Tuning an antibody against a single-stranded DNA-binding protein

The target, a single-stranded DNA-binding protein from Alphaproteobacteria: MKDSAQAQIYGTMAKDLEIHNDLNGKVYGVATITVNKAVGYDPDTGEEIFEPRWFKIHITDESLLDFYKPLLHKDKKAIFIGELDIIQSCMDDSLAQVIIKVNNPLGIALMPKAPNN

The starting antibody Fv, heavy and light variable domains: VH: DVQLQESGPSLVKPSQTLSLTCSVTGDSIIFDDWSWIRKFPGNRLEYMGYVEPFTGPQYNPSLKSRISITRDTSKNQYYLDLNSVTTEDTATYYCANFSLDYWGQGTLVTVSA VL: DIVLTQSPATLSVTPGNSVSLSCRASQSIKQLLHWYQQKSHESPRLLIKYALERESGIPSRFRGRGRGTRFRLSINSVETEDFGMYFCQQSDSNLYTFGGGTKLEIK

Co-folded model of the target and the binder:
Amino acid sequence: MKDSAQAQIYGTMAKDLEIHNDLNGKVYGVATITVNKAVGYDPDTGEEIFEPRWFKIHITDESLLDFYKPLLHKDKKAIFIGELDIIQSCMDDSLAQVIIKVNNPLGIALMPKAPNN
Amino acid sequence: DVQLQESGPSLVKPSQTLSLTCSVTGDSIIFDDWSWIRKFPGNRLEYMGYVEPFTGPQYNPSLKSRISITRDTSKNQYYLDLNSVTTEDTATYYCANFSLDYWGQGTLVTVSA
Amino acid sequence: DIVLTQSPATLSVTPGNSVSLSCRASQSIKQLLHWYQQKSHESPRLLIKYALERESGIPSRFRGRGRGTRFRLSINSVETEDFGMYFCQQSDSNLYTFGGGTKLEIK
């Protein structure tokens, strides 16, 4: 059996999907997702307090990227399921970034808005 | 809300190094790639290159290793160094994010004896 | 090296009329083509990204179209604030290139 790591992220697009090129000139998409984490309650109002967490999604399949590019805009809610990976900086050994790689149509879904009356 | 501001000298002598700073507010420079662009007299735009924190900077080949783009995450700044300038390097220099949707105001740098 | 050729170089128009600006790429760049406006003494302003998508806050009179090597920017019913330079830019390579620009001026 091959080693694997997988993650599911449900959150809100922090900005529009970006198209980047890797060092070989191959395009991939970069989504930045905000996940609001509950961290406590406001002592004055009793309302729940949230702090944002940001996650990076890499969309590596070109057909999938072409389909979602016009759809993945800032403020859209989306689910991403893919390979959890850690990119190590080649410039700084102490710097690493956690990403989720998505290359399968089943690894992306947009959340529909509730129907209006 | 992201804002970028260029700073540096407006006049540089030929053969010297042109050094500019871009100060970024409203976002950490760790979370994006950051670009330098220049506009020559006559309205020609040239993309100079960008800095990417994990694989390093990428430069326009036309600048033939005269260029260096670096960053200082503790100051939220990134920098342009252009060595051995000539009068043909006279231009308005802009900093911008990777997608070029946020631009600084631009700074005119004149290379003159 | 991806060359973008913009035409015409200058376009004179009476406010209220519509115009179309052309950008041609030396090779297919898919839809990785972006349009910018630059007025005198201002920085470039992104209008259209990925050939078709208006940036937030851009009036609907601006419309992009194209794929592959041929792209156009249309401005329906030009307003006085629309005069200035227009540039196309490709991102099919991380080392971007720009077109030579089209100057939109009052007739």
């Amino acid at each position: 059996m091959k080693d694997s790591a997988q993650a599911q992220i449900y959150g809100t697009m922090a900005k529009d999907l970006e198209i980047h090129n890797d060092l070989n000139g191959k395009v991939y998409g970069v989504a930045t997702i905000t996940v609001n984490k509950a961290v406590g309650y406001d002592p004055d109002t009793g309302e729940e307090i949230f702090e944002p967490r940001w996650f990076k999604i890499h969309i590596t399949d070109e057909s999938l990227l072409d389909f979602y590019k016009p759809l993945l805009h800032k403020d859209k809610k989306a689910i991403f399921i893919g390979e959890l990976d850690i990119i190590q900086s080649c410039m700084d050994d102490s710097l690493a970034q956690v990403i989720i790689k998505v290359n399968n149509p089943l690894g992306i879904a947009l959340m529909p808005k509730a129907p209006n009356n | 809300d992201v804002q970028l501001q260029e700073s540096g000298p407006s006049l540089v002598k030929p053969s010297q190094t042109l050094s500019l700073t871009c100060s970024v507010t409203g976002d950490s420079i760790i979370f994006d790639d950051w670009s330098w662009i220049r506009k020559f007299p006559g309205n020609r735009l040239e993309y100079m290159g960008y800095v990417e924190p994990f694989t390093g900077p990428q430069y326009n080949p036309s600048l033939k290793s005269r260029i260096s783009i670096t960053r200082d995450t503790s100051k939220n700044q990134y920098y342009l160094d252009l060595n051995s300038v000539t009068t043909e390097d006279t231009a308005t220099y802009y900093c911008a994010n990777f997608s070029l949707d946020y631009w600084g105001q631009g700074t005119l740098v004149t290379v003159s004896a | 090296d991806i060359v973008l050729t913009q035409s015409p170089a200058t376009l004179s128009v009476t406010p209220g009329n519509s115009v179309s600006l052309s950008c041609r790429a030396s090779q297919s760049i898919k839809q990785l083509l972006h349009w910018y406006q630059q007025k005198s003494h201002e920085s470039p302003r992104l209008l259209i990204k990925y050939a078709l998508e208006r940036e937030s806050g851009i009036p609907s009179r601006f419309r992009g179209r194209g794929r592959g090597t041929r792209f156009r920017l249309s401005i329906n019913s030009v307003e006085t604030e629309d005069f200035g330079m227009y540039f196309c830019q490709q991102s099919d390579s991380n080392l971007y290139t720009f077109g030579g620009g089209t100057k939109l001026e009052i007739k």

The site spanned the target's strand from Glu18 to Asp22, the neighboring Lys15 and Asp16, a helix carrying Lys69, and the stretch from Ile87 to Gln97. Residues are numbered sequentially along each chain, not by an antibody scheme. Nothing was measured at the bench: every structure and outcome here was computed. Each round mutated the best design so far, the baseline.

Round 1. Heavy-chain S99E came with light-chain N94D. Ser99 had grazed the target's Glu18, while Asn94 had hydrogen-bonded to the backbone and side chain of Asn21. Our model estimated that the pair sharply diminished binding. No reliable pose emerged. Two new negative charges may have been unwelcome along an already acidic strand.

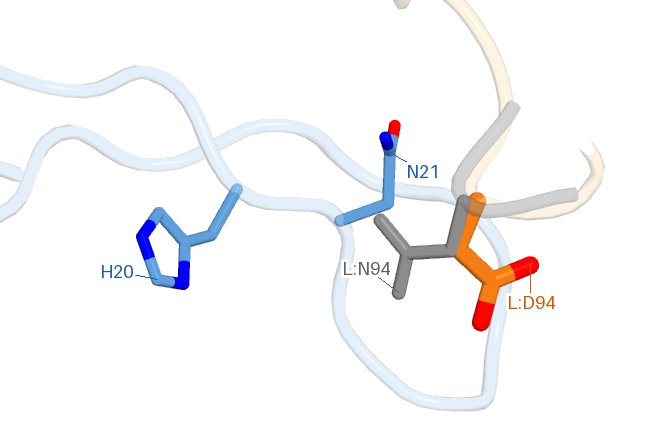
Light-chain N94D laid onto the earlier pose near His20 and Asn21, with the old side chain gray, the new one orange and target residues blue. Here and below, any dashes link polar atoms that lie close in one sampled model; the description keeps to bonds found in a majority of the models.

Round 2. Heavy-chain P53V and light-chain N94S changed a proline whose backbone bonded to the target's Ser89 and the asparagine that held Asn21. This binder was predicted to bind about as strongly as the baseline, which stayed in place. Val53 kept the backbone bond, and Ser94 still bonded to Asn21 while touching His20. The pose shifted, trading light-chain contacts with Ile19 for heavy-chain packing on Met91 and Glu18, perhaps an even exchange.

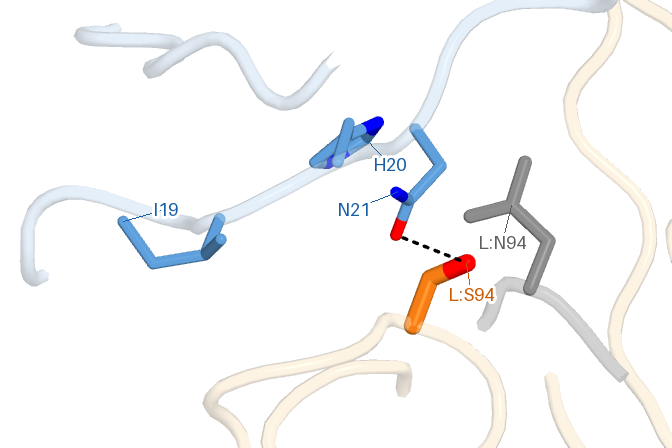
Light-chain N94S with the target's Ile19, His20 and Asn21.

Round 3. Heavy-chain F31H was paired with light-chain S93Q. The backbone of Phe31 had bonded to the target's Lys56, and Ser93 had brushed Asn21. With both present, the modelled hold on the target stayed about level, and neither was kept. In a shifted pose, His31 lay against the target's Trp54 and Gln93 found no lasting partner. A new salt bridge from heavy-chain Asp33 to Lys15 may have offset lost contacts with Ser89, His20 and Ile19.

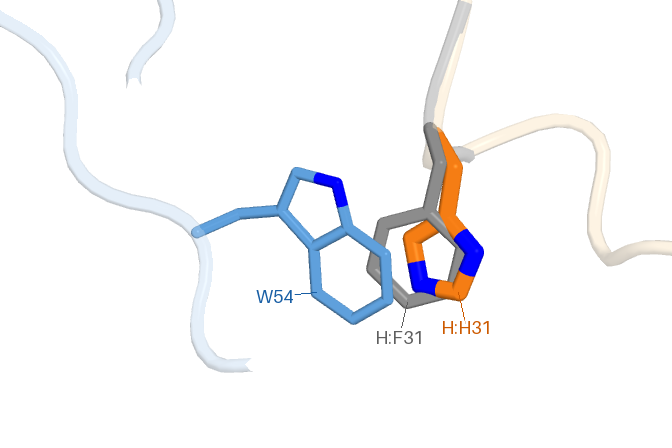
Heavy-chain F31H by the target's Trp54, with the old binder laid onto the new pose.

Round 4. Heavy-chain Q58D and F98G replaced a glutamine with no steady contact and a phenylalanine resting on the target's His20. We estimated a steep drop in binding, and the complex had no dependable pose. Glycine removed the aromatic ring and probably loosened CDR-H3, though the added acid could also have contributed.

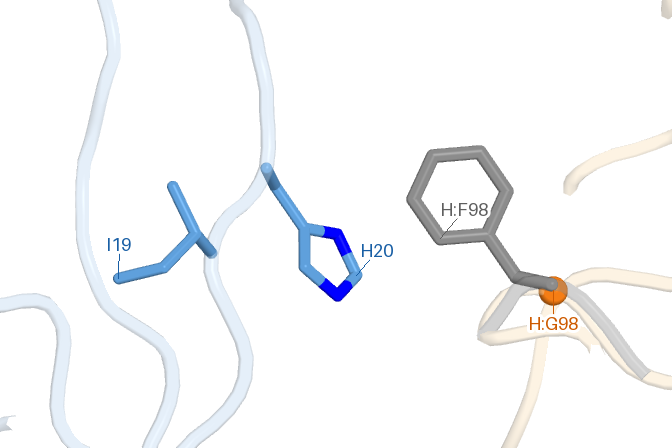
Heavy-chain F98G laid onto the earlier pose beside the target's Ile19 and His20.

Round 5. Light-chain L32Y joined light-chain S93Q. Leu32 had packed against the target's Ile19, with Ser93 at the edge of Asn21. The variant was predicted to bind more weakly than the baseline and could not be placed with confidence. Since S93Q had been tolerated in round 3, suspicion fell on tyrosine, possibly too bulky for the leucine's space.

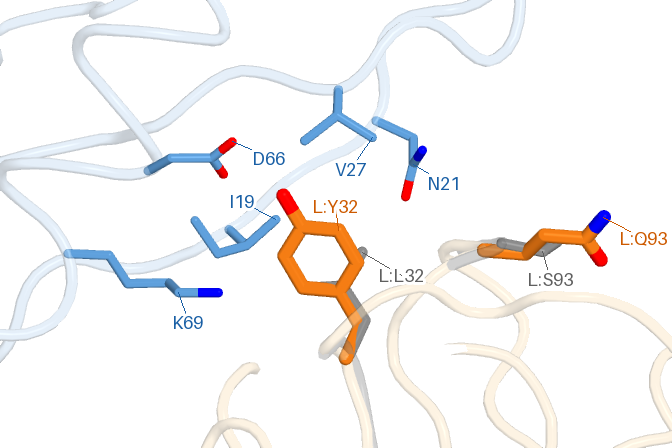
Light-chain L32Y and S93Q with the target's Ile19, Asn21, Val27, Asp66 and Lys69.

Round 6. Heavy-chain F98G and S99N altered adjacent CDR-H3 residues, one lying on the target's His20 and the other just reaching Glu18. Together they loosened the predicted hold greatly, leaving no trustworthy pose. The mutation shared with round 4 was F98G, which pointed toward the missing ring.

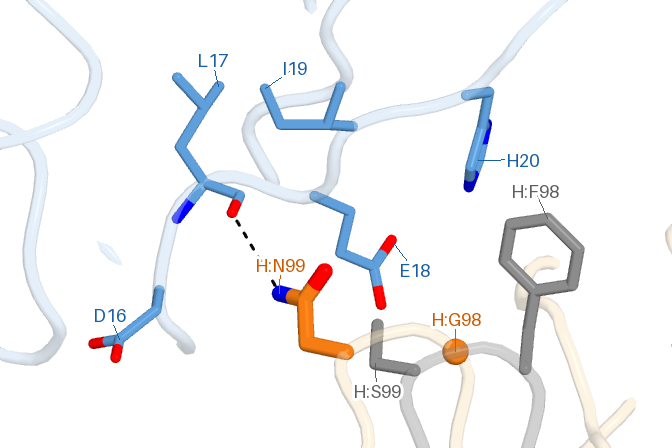
Heavy-chain F98G and S99N along the target's Asp16 to His20.

Round 7. Heavy-chain F54Q came with light-chain Y50K. Phe54 had nestled among the target's Ile87, Gln88, Ser89, Leu95, Ala96 and Gln97, with a backbone bond to Cys90. Tyr50 had packed on Ile19 and Lys69 and bonded to the Ile19 backbone. Our model estimated that binding fell heavily, and it settled on no pose. Glutamine was probably a poor filler for that largely nonpolar pocket, but two well-connected rings had gone at once.

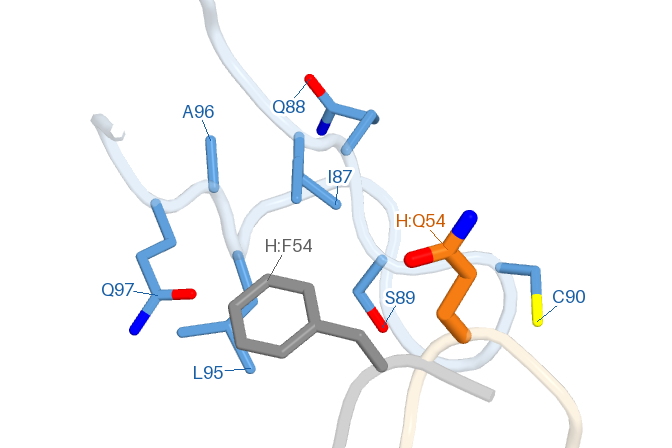
Heavy-chain F54Q laid onto the earlier pose among the target's Ile87 to Cys90 and Leu95 to Gln97.

Round 8. Light-chain K49Y and E53D changed a framework lysine salt-bridged to the target's Asp16 and a glutamate skimming Lys69, Pro70 and His73. This binder was expected to bind far more weakly than the baseline. Its pose was uncertain, but leaving Asp16 without a positive partner was a plausible cause.

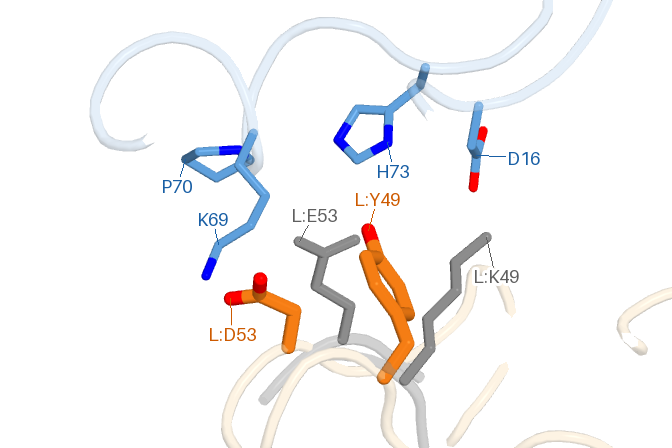
Light-chain K49Y and E53D with the target's Asp16, Lys69, Pro70 and His73.

Round 9. Heavy-chain E52D was combined with light-chain D92N. Glu52 had made no steady contact, and Asp92 had only grazed the target's Asn21. With these in place, the predicted hold tightened, and the variant became the baseline. Asp52 brushed Met91, Asn92 stayed by Asn21, and heavy-chain Phe31 gained packing on Leu95. Shedding a negative charge near the acidic strand may have helped, though such light contacts explained little.

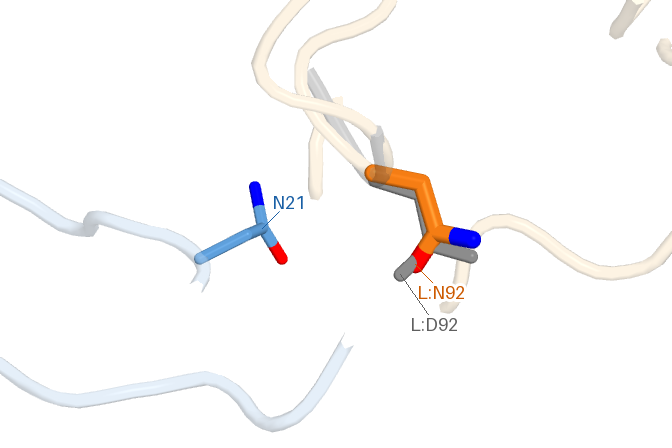
Light-chain D92N beside the target's Asn21.

Round 10. Light-chain L32P and S93L replaced the leucine on the target's Ile19 and the serine near Asn21. We estimated that they diminished binding severely. Pro32 lost touch with the target, Leu93 added little, and light-chain Ser91 lost its backbone bond to Asn21. Proline may have both removed packing and bent CDR-L1.

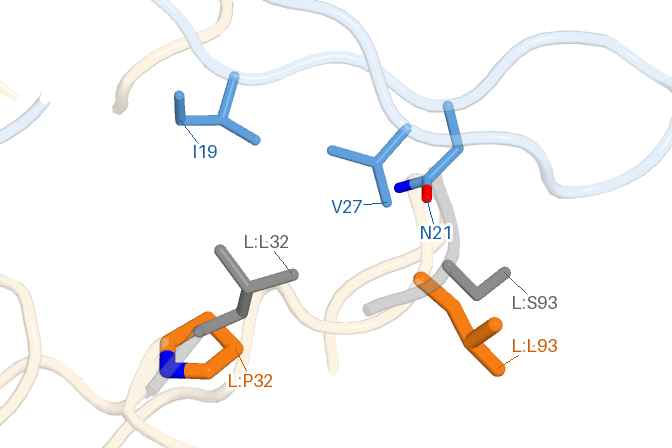
Light-chain L32P and S93L with the target's Ile19, Asn21 and Val27.

Round 11. Heavy-chain F31I went in with heavy-chain T55G. In this baseline, Phe31 had rested on the target's Leu95 and Gln97, and Thr55 had brushed Cys90. Predicted binding was weaker than the baseline's. Ile31 moved to the target's Thr32 and Trp54, bonding to Lys15 through its backbone, while Gly55 made no steady contact. Heavy-chain Asp32 lost a salt bridge to Lys56 and neared Glu18, and Phe54 slipped off Ile87, suggesting a less favorable seating.

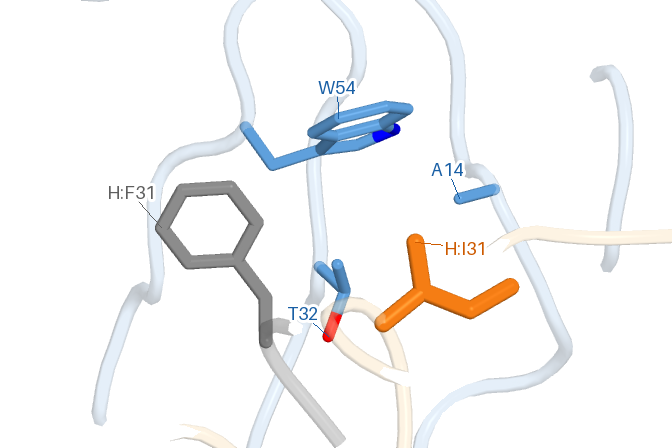
Heavy-chain F31I by the target's Ala14, Thr32 and Trp54, with the old binder laid onto the new pose.

Round 12. Heavy-chain F54Y and light-chain K49F changed the ring in the target's Ile87 pocket and the lysine paired with Asp16. The modelled hold loosened drastically. Tyr54 kept the phenylalanine's contacts, whereas Phe49 gave up the salt bridge and lay on His73. Heavy-chain Phe31 also left Leu95 and Gln97. As in round 8, an unpartnered Asp16 seemed the likelier problem, although the added hydroxyl was not cleared.

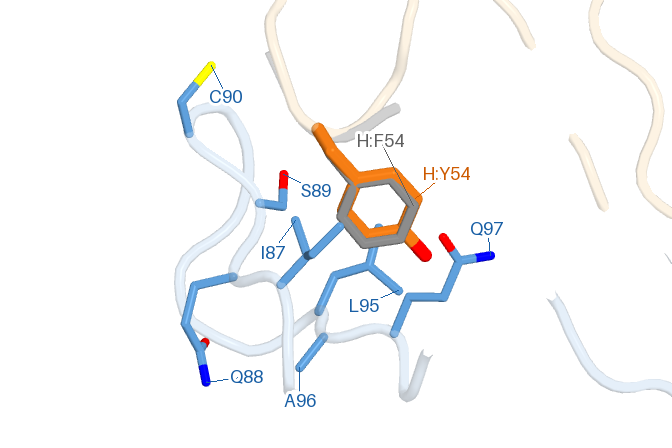
Heavy-chain F54Y among the target's Ile87 to Cys90 and Leu95 to Gln97.

Round 13. Light-chain E55R accompanied light-chain S93L. Glu55 had sat close to the like-charged target residue Asp16, and Ser93 had grazed Asn21. Our model estimated that binding declined. Neither new side chain found a steady partner, so reversing the charge earned no salt bridge. Losses elsewhere, including heavy-chain contacts with Leu95 and Lys56, may have outweighed any relief from repulsion.

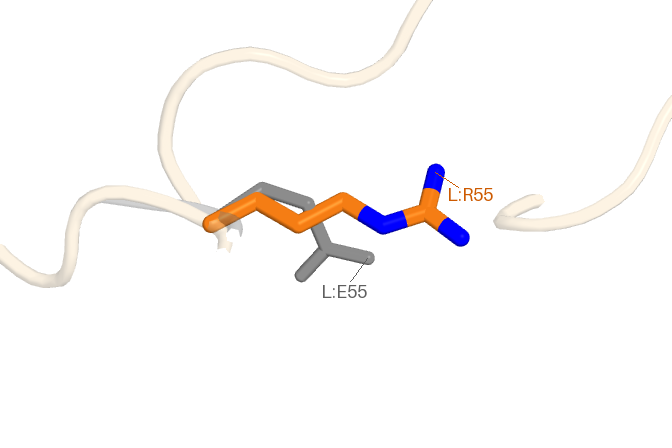
Light-chain E55R with the old binder laid onto the new pose and no target residue near enough to draw.

Round 14. Heavy-chain D33S and T55S replaced residues that had lightly touched the target's His20 and Cys90, respectively. This binder was predicted to bind more strongly than the baseline and took its place. Ser33 stayed near His20, while Ser55 hydrogen-bonded to Tyr28 and the Asn21 backbone. Heavy-chain Tyr50 and Gln58 also engaged Asn21, and Asp52 bonded to His20, though light-chain Tyr50 left Ile19. Smaller side chains and one less acid probably let CDR-H2 settle against the strand.

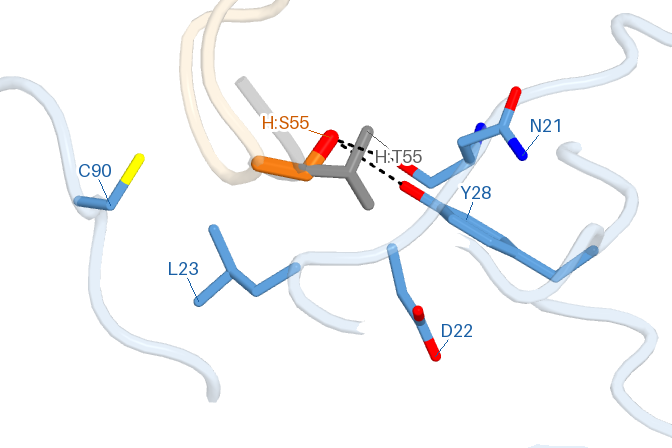
Heavy-chain T55S with the target's Asn21, Asp22, Leu23, Tyr28 and Cys90, the old binder laid onto the new pose.

Round 15. Heavy-chain F98G was paired with light-chain N94Q. Phe98 had by now covered the target's Glu18 and His20, and Asn94 had bonded to Asn21 and the Ile19 backbone. With both mutations, the expected hold became much looser. Gln94 still bonded to Asn21 but left Ile19, Gly98 had no stable contact, and heavy-chain Asp52 lost its bond to His20. The absent ring was again the leading suspect.

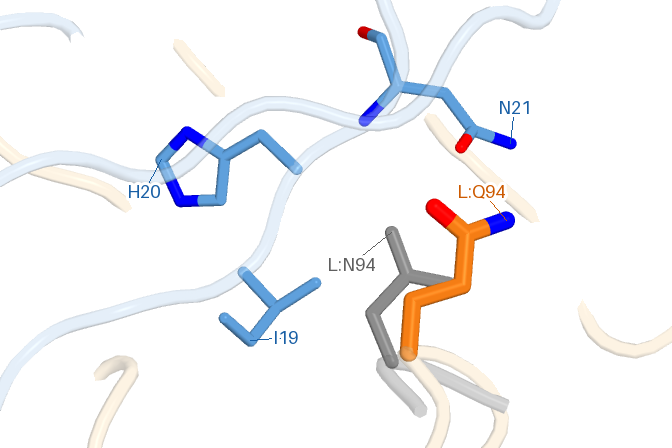
Light-chain N94Q with the target's Ile19, His20 and Asn21.

Round 16. Heavy-chain P53A and F98W changed the proline bonded to the target's Ser89 and the ring over Glu18 and His20. We estimated a large loss of binding. Ala53 kept the backbone bond, and Trp98 packed on and bonded to His20 but no longer covered Glu18. Heavy-chain Tyr50 and Asp52 lost their bonds to the strand, so the larger ring may have crowded its neighbors out.

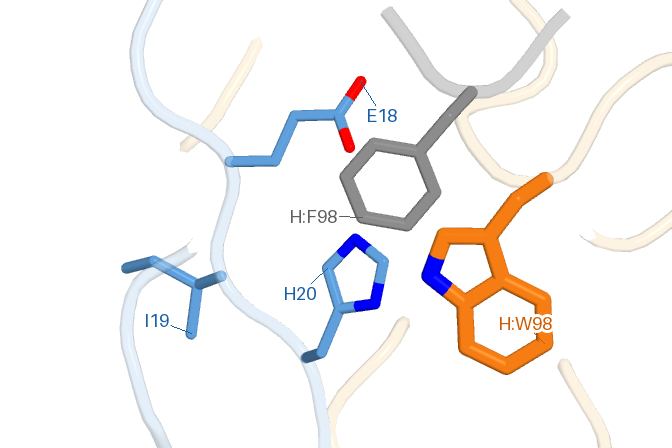
Heavy-chain F98W with the target's Glu18, Ile19 and His20.

Round 17. Heavy-chain Y50H came with light-chain K30Y. That tyrosine had bonded to the backbone of the target's Asn21, and Lys30 had packed on Pro70. The variant was predicted to bind far more weakly than the baseline. Tyr30 still lay on Pro70, but His50 made no steady contact, probably being too short to reach. Removing a positive charge near the target's Asp66 may also have hurt.

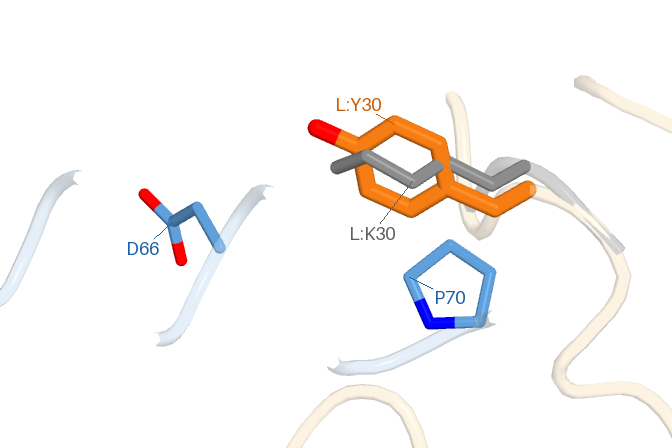
Light-chain K30Y with the target's Asp66 and Pro70.

Round 18. Heavy-chain S99N joined light-chain Y50R. Ser99 had grazed the target's Glu18, while Tyr50 had bonded to Asp16 and packed on it and His73. With these present, the predicted hold tightened, and both were kept. Asn99 skimmed Lys15 through Glu18. Arg50 stayed on His73 and formed a salt bridge with Asp16 as light-chain Lys49 lost its own, and light-chain Glu53 lost a bond to His73. Arginine's broad charged tip may have suited Asp16 better, though neither mutation was tested alone.

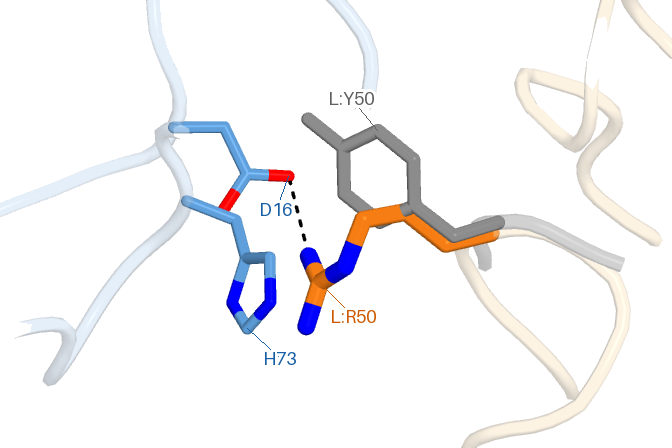
Light-chain Y50R with the target's Asp16 and His73.

The best design came from round 18 and carried heavy-chain D33S, E52D, T55S and S99N with light-chain Y50R and D92N. It had a confidently modelled interface and was predicted to bind far better than the start.

Its sequence: VH: DVQLQESGPSLVKPSQTLSLTCSVTGDSIIFDSWSWIRKFPGNRLEYMGYVDPFSGPQYNPSLKSRISITRDTSKNQYYLDLNSVTTEDTATYYCANFNLDYWGQGTLVTVSA VL: DIVLTQSPATLSVTPGNSVSLSCRASQSIKQLLHWYQQKSHESPRLLIKRALERESGIPSRFRGRGRGTRFRLSINSVETEDFGMYFCQQSNSNLYTFGGGTKLEIK

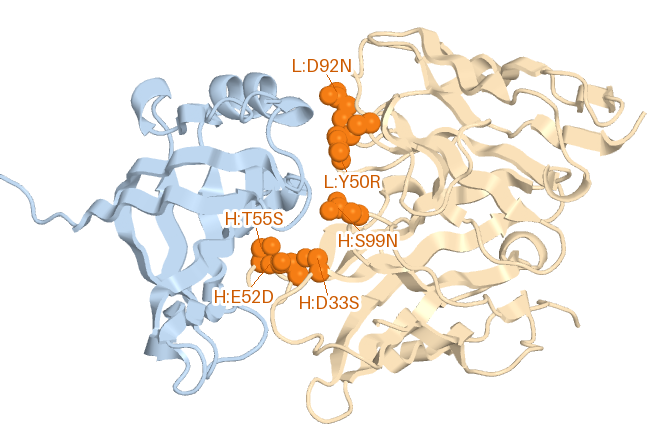
The final complex, with the target pale blue, the binder pale orange and side chains that differ from the start as orange spheres.

So what does this target want? With the caveat that mutations always came in pairs, the predictions favored phenylalanine at heavy-chain 54, in the pocket between the target's Ile87 and Gln97, and at heavy-chain 98, over Glu18 and His20. Around Asn21 they favored neutral hydrogen-bonding side chains: heavy-chain Tyr50 and Ser55 and light-chain Asn94. Heavy-chain Ile30 and Phe31 covered Leu95, while light-chain Leu32 lay on Lys69 and Pro70.

They also favored matched charges: a positive residue at light-chain 49 or 50 for the target's Asp16, light-chain Lys30 for Asp66, and heavy-chain Asp32 for Lys15. The changes to avoid, judging by the weaker predicted binders, were extra acids facing the Glu18 strand, glycine or tryptophan at heavy-chain 98, tyrosine or proline at light-chain 32, and anything that left Asp16 without a positive partner.